An arginine on a helical, leucine-rich surface marks the binding site on this target, a DUF465 domain-containing protein from an unclassified Nitrobacter. The binder was a nanobody, with three binding loops, CDR1 to CDR3. Target and binder were modeled together as complexes, and every structure and binding outcome here is a prediction, not a measurement.

Target sequence: MHHVLIQERTKQLISDLRGLIHLLDRNIQLAEKAQNSGIPNLDRLASARKLKGRKDALIATICRLR

Starting nanobody: DVQLVESGGGLVQPGGSLRLSCAASGDFFGLYIMGWYRQAPGKQRELVATIFPLGRTNYADSVKGRFTISRDNAKNTVYLQMNSLRPEDTAVYYCNAKDVARIFSDDGYWGQGTLVTVSS

Co-folded model of the target and the binder:
């Protein structure tokens, strides 16, 4: 009983983290597309690097939960 | 760093309603688990409600059906709508922010609190 509730909570958290990773991927691609348009933006490139860092941290968190 | 400022507390009669707000500063608000906690005099701080970045919520049994947590990521703000208030809801209410990537590492960030008094 107690073990089942912990597993259910963990599955919900992993699902939330995967949803966030998907959202970050879309925002990274948008930032990179703006860079590729021939109008480079240093702040947008820095933002893409920050978003990739947050994505990596979320992936690491999922690995710890498994 | 995240700084949290609560507002909306006050004196209200039993059965009344209040809406608490918590304004957050800092980067990446949308990646934080936001929460409301409360502490009555002489008691330990207790969880009231949490809301995850994509909107999943959890409530203490004592407030289910009466309180609603919500967030507005564009405004970096989390809310607690409190309905059907009871004297036992009297407490200082604290906003909390926990980074989802650091849930194993720390307690997160806390505001200074806002007092809610439910009394005739």
């Amino acid at each position: 009983m107690h073990h089942v509730l912990i597993q259910e909570r963990t599955k919900q958290l992993i699902s939330d983290l995967r949803g966030l990773i998907h959202l970050l991927d879309r925002n990274i691609q948008l930032a990179e597309k703006a860079q590729n348009s021939g109008i480079p933006n240093l702040d947008r490139l820095a933002s893409a690097r920050k978003l990739k860092g947050r994505k990596d941290a979320l992936i690491a968190t999922i690995c710890r939960l498994r | 760093d995240v700084q949290l400022v609560e507002s909306g507390g006050g004196l209200v009669q039993p059965g009344g309603s209040l809406r608490l707000s918590c304004a957050a500063s800092g980067d990446f608000f949308g990646l934080y688990i936001m929460g409301w906690y409360r502490q009555a005099p002489g008691k330990q701080r207790e969880l009231v409600a949490t809301i995850f970045p994509l909107g999943r919520t959890n409530y203490a049994d004592s407030v289910k059906g009466r309180f609603t947590i919500s967030r507005d990521n564009a405004k970096n703000t989390v809310y607690l709508q409190m309905n059907s208030l009871r004297p036992e809801d009297t407490a200082v209410y604290y906003c909390n922010a926990k980074d989802v990537a650091r849930i194993f590492s720390d307690d997160g960030y806390w505001g200074q609190g806002t007092l809610v008094t439910v009394s005739s």

Numbering runs sequentially along each chain, without an antibody scheme. That arginine, target R54, began in a salt bridge with binder D99. Each trial made swaps in the working design, the best nanobody so far, and was compared with it.

Trial 1 was F28E/R56K. In CDR1, F28 lay against target K50 and R54; in CDR2, R56 touched target Q12 and formed a salt bridge with D16. The variant was a poorer predicted binder and could not be placed reliably. Glutamate may not replace a ring lying along basic side chains, or lysine may pair less well with aspartate.

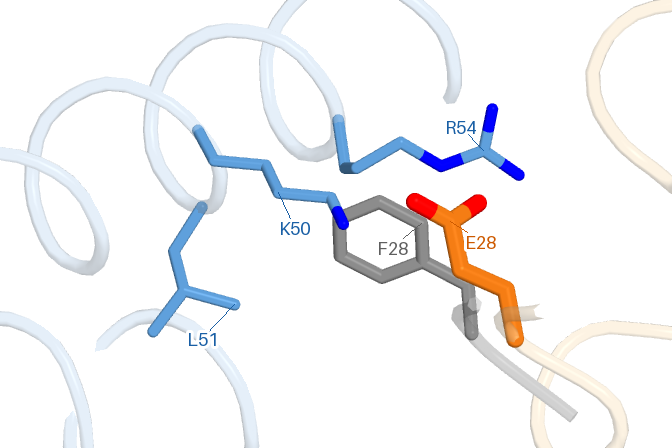
F28E beside target K50, L51 and R54, with the old side chain gray, the new one orange and the target's residues blue. Each close-up shows one of several predicted models, with close polar atoms joined by dashes; the text goes by what most predictions agree on, which may be fewer bonds.

Trial 2, F52W/V100I, enlarged two hydrophobic residues: F52 in CDR2 met target L13, and V100 in CDR3 met target L17. It scored below the working design. Its binding geometry was uncertain, though either larger side chain might have crowded its leucine.

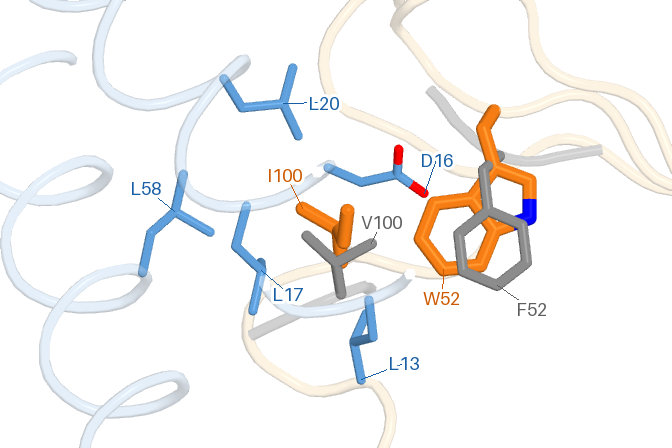
V100I and F52W near target L13, L17 and L20.

In trial 3, L54M/F104N replaced a CDR2 leucine resting on target G19 and L20 and a CDR3 ring covering target R64 and L65. A poorer predicted binder resulted, with no dependable pose. Small, polar asparagine would probably leave much of that patch uncovered, although methionine may share responsibility.

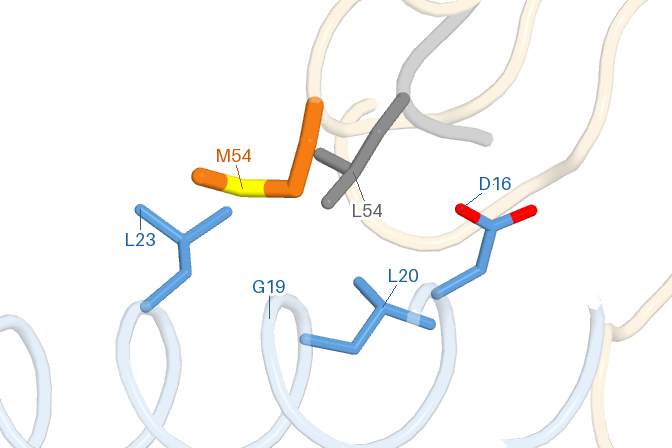
L54M near target G19, L20 and L23.

Trial 4 was L31I/R56K. L31 in CDR1 touched target L20 and R54, while R56 paired with target D16. This variant scored below the working design and lacked a convincing placement. Both R56K variants had now fallen short, which hinted at a preference for arginine without isolating it.

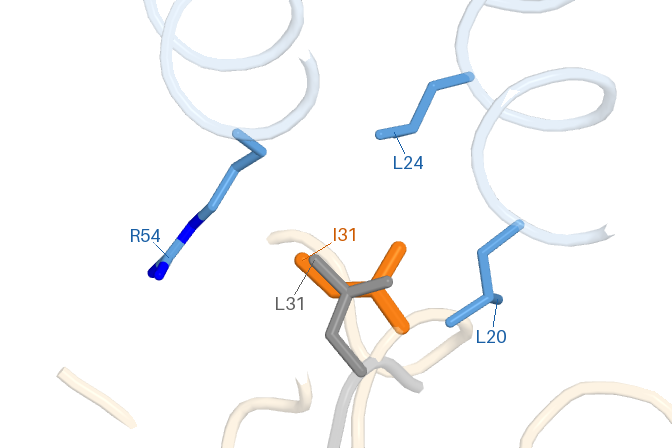
L31I beside target L20, L24 and R54.

Trial 5, G30F/L31E, changed that leucine and its neighbor G30, which only grazed target L20. The pair scored about level with the working design and was not kept. F30 reached target L24, while E31 retained the leucine's contacts and added a salt bridge to target R54. The cost of putting a charge beside leucines may have offset those gains.

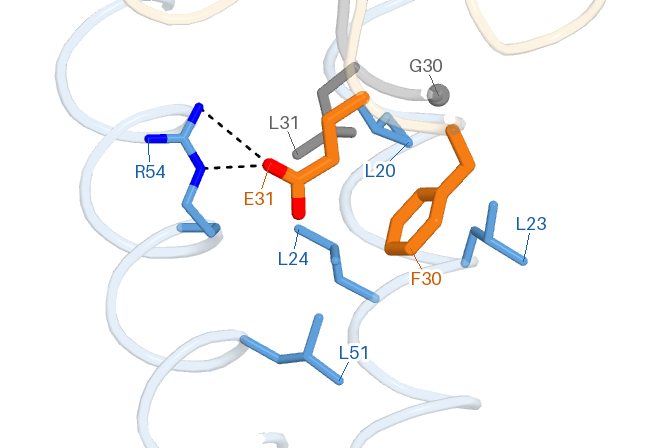
L31E and G30F among target L20, L23, L24 and R54.

Trial 6, L54K/F104V, revisited the residues over target G19 and L20 and over R64 and L65. It was a poorer predicted binder, and its position remained unresolved. Lysine brought charge to a nonpolar contact and valine offered less surface than a ring, so either could have hurt.

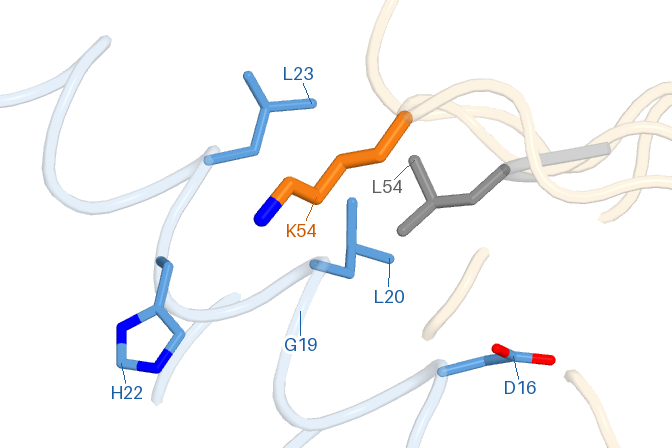
L54K near target D16, G19 and L20.

Trial 7 was L31M/D107E. L31 still touched target L20 and R54, whereas D107 in CDR3 had no stable contact. The variant scored above the working design and replaced it. M31 lay against target R54 and L58, and binder I103 gained a contact with target L65. E107 remained unengaged, so methionine's flexible reach was the likelier, though unproven, explanation.

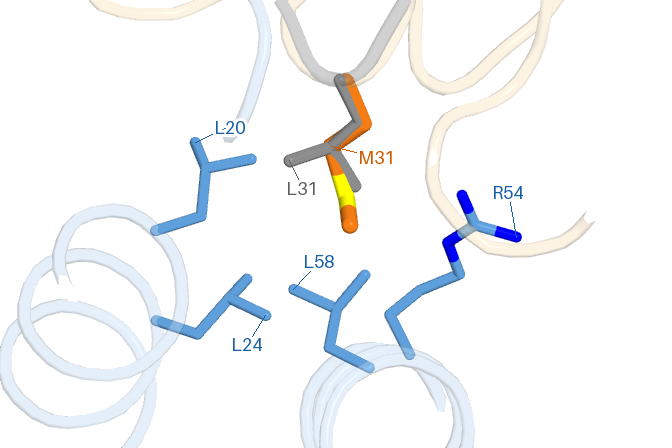
L31M among target L20, R54 and L58.

In trial 8, G30T/V100G altered the glycine near target L20 and the valine on target L17. This was a much poorer predicted binder, with no trustworthy pose. Glycine at 100 removed a hydrophobic side chain and may also have loosened CDR3; threonine's effect could not be separated.

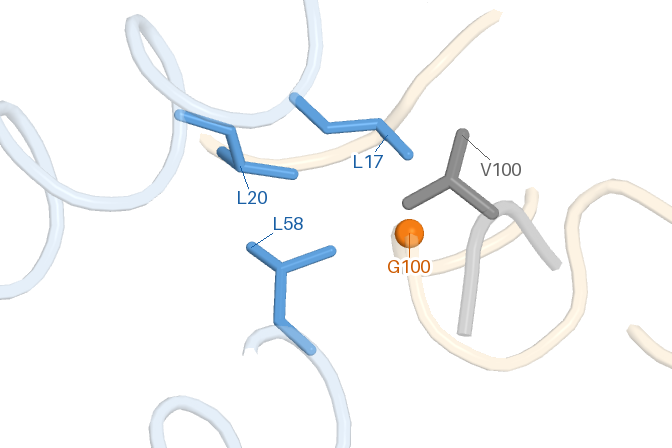
V100G near target L17, L20 and L58.

Trial 9, L54W/R56P, replaced CDR2's contact with target G19 and L20 and its salt bridge to D16. It scored far below the working design, and the modeling settled on no clear arrangement. Proline cannot form that bridge and restricts the backbone, while tryptophan may have been too bulky.

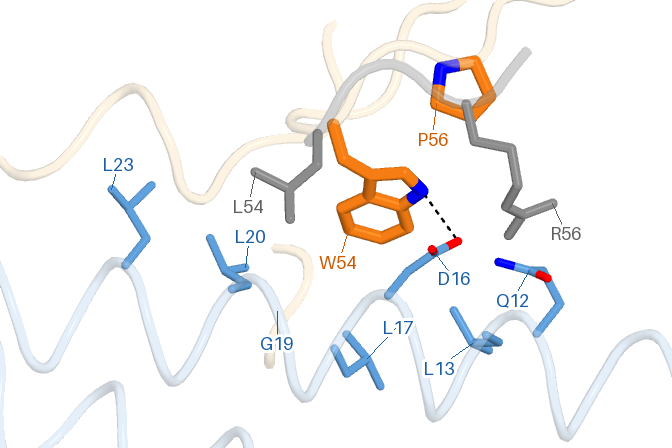
L54W and R56P along target Q12, D16, G19 and L20.

Trial 10 was F52S/I103V. By then F52 touched target L13 and D16, and I103 in CDR3 touched target T61 and L65. The outcome was a far poorer predicted binder of uncertain orientation. Both swaps removed nonpolar surface, with the loss of the ring plausibly costing more.

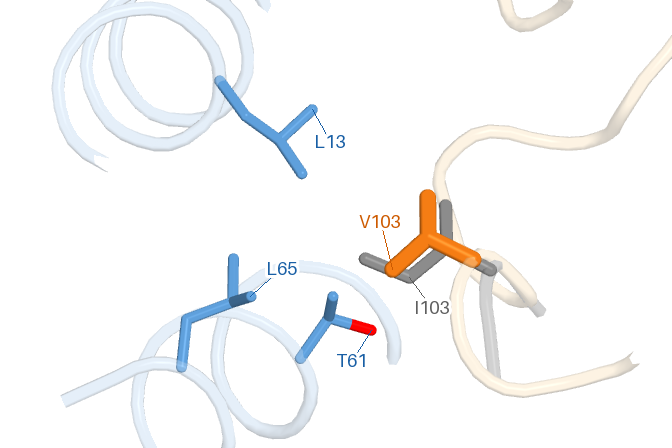
I103V near target L13, T61 and L65.

Trial 11 was G30F/A101V. G30 skimmed target L20, while A101 in CDR3 touched target A57 and hydrogen-bonded to T61 through its backbone. This far better predicted binder became the working design. F30 spread over target L20, L23 and L24. V101 kept alanine's contacts and added target R54 and L58, although M31 lost L58. Both swaps probably filled spare room with hydrophobic surface, but their shares were unknown.

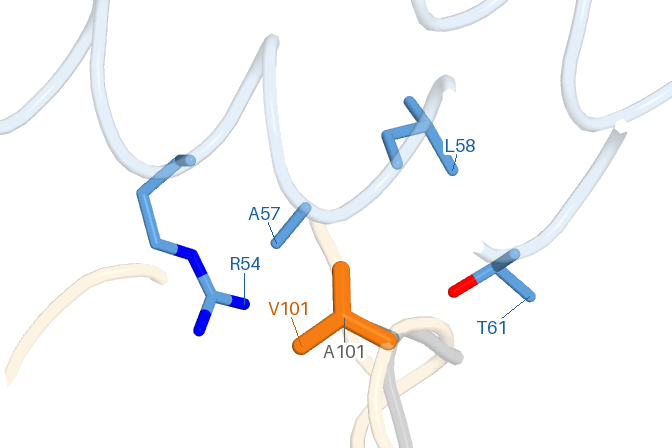
A101V beside target R54, A57, L58 and T61.

Trial 12, V101A/I103L, reversed that valine swap and reshaped the isoleucine on target T61 and L65. It scored below the working design. A101 only brushed valine's partners, and L103 touched target L13 and T61. Binder M31 and V100 picked up target L58, and F104 picked up T61, apparently without compensating. This suggested that valine helped, though the second swap clouded the comparison.

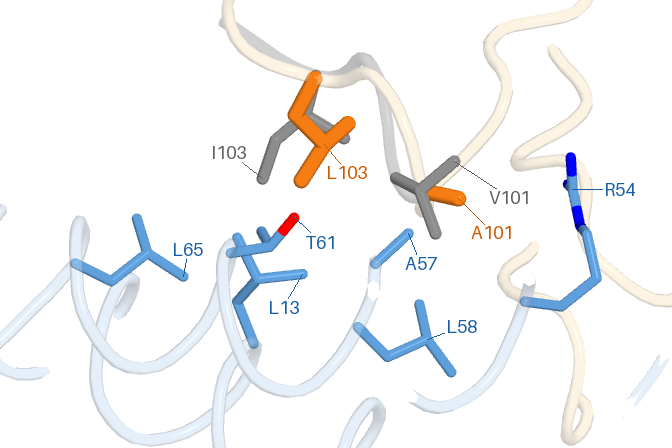
V101A and I103L among target L13, A57, L58, T61 and L65.

In trial 13, P53T/V100A changed a CDR2 proline on target L20 and the valine on target L17. The variant scored well below the working design. T53 still met L20 and binder I103 gained target L13, but A100 made only glancing contacts. Alanine was probably too short, and losing proline may have relaxed CDR2.

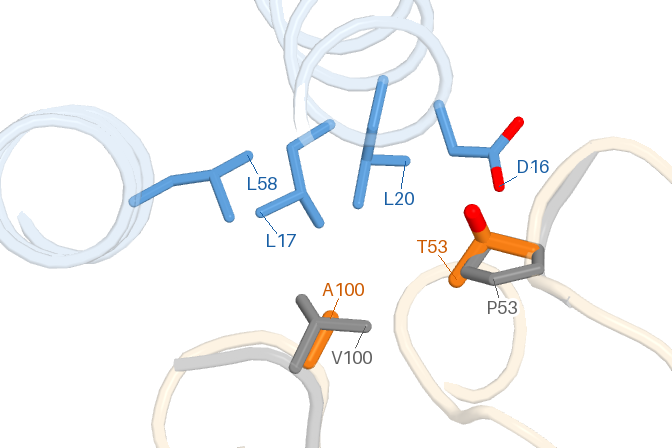
V100A and P53T near target L17, L20 and L58.

Trial 14, V100K/F104Y, replaced the valine on target L17 and the ring on target R64 and L65. It was a much poorer predicted binder and had no reliable placement. Burying lysine among leucines seemed a likelier cause than tyrosine's extra hydroxyl.

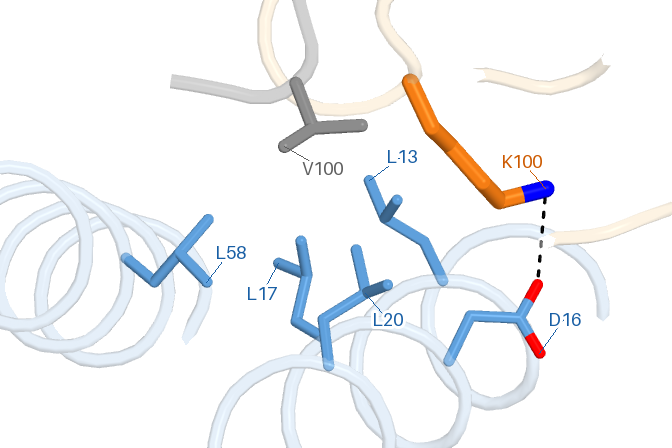
V100K among target L13, L17, L20 and L58.

Trial 15 was F30I/F52K, exchanging the ring on target L20, L23 and L24 and the ring on target L13. It scored far below the working design, leaving the pose in doubt. Isoleucine may have covered the leucines less fully, and lysine put a charge at a hydrophobic contact.

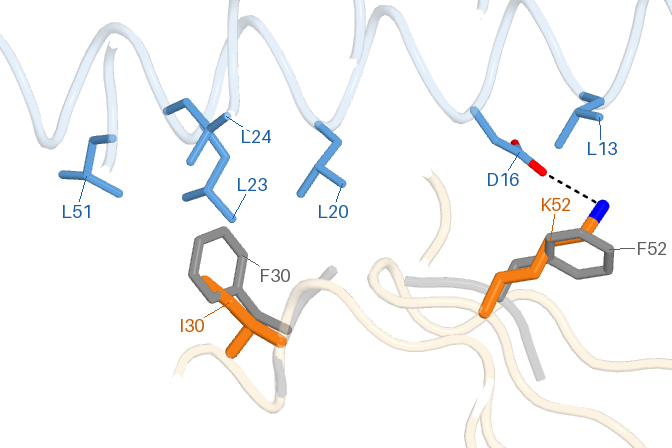
F30I and F52K near target L13, L20, L23 and L24.

Trial 16, N58E/G108I, changed a CDR2 and a CDR3 residue, neither in lasting contact with the target. The variant was a better predicted binder and was kept. E58 formed a salt bridge with target R9, while I108 stayed unengaged. Binder M31 regained target L58, and I103 met target L13. The new charge pair was a plausible cause, though I108 might have influenced loop shape.

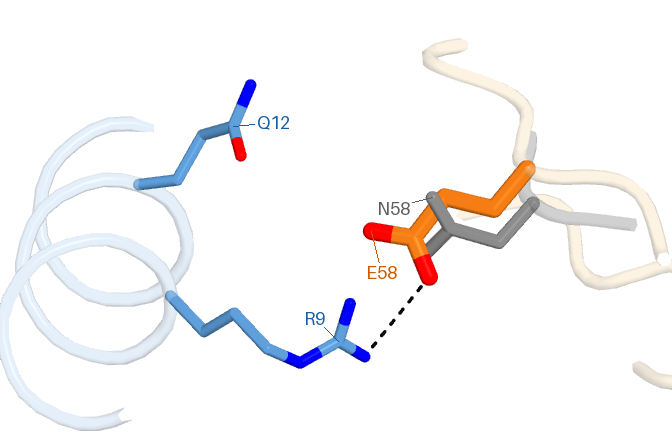
N58E beside target R9 and Q12.

That variant was the best overall. It carried G30F/L31M/N58E/A101V/D107E/G108I, had a confidently modeled interface, and was a far better predicted binder than the starting nanobody.

Final nanobody: DVQLVESGGGLVQPGGSLRLSCAASGDFFFMYIMGWYRQAPGKQRELVATIFPLGRTEYADSVKGRFTISRDNAKNTVYLQMNSLRPEDTAVYYCNAKDVVRIFSDEIYWGQGTLVTVSS

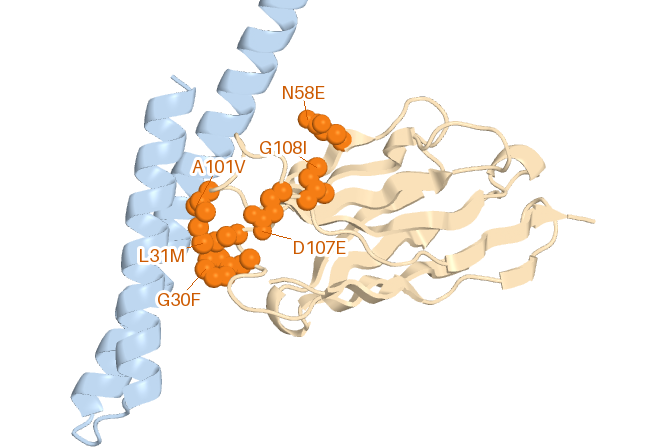
The final complex, with the target pale blue, the binder pale orange and side chains differing from the start as orange spheres.

The predictions favored fitted hydrophobic side chains over the target's leucines: an aromatic ring at binder position 30 for L20, L23 and L24, methionine at 31 reaching L58, and valines at 100 and 101 against L17 and the R54, A57 and L58 patch. They also favored retaining binder F28, F52, P53, L54, I103 and F104 around these. Charge suited positions with an opposite partner: binder R56 with target D16, D99 with R54, and E58 with R9.

Because swaps came in pairs, these preferences remained inferences. The predictions argued against shrinking or enlarging binder V100, giving up the interface phenylalanines, putting lysine at hydrophobic contacts, or replacing the arginine that met target D16.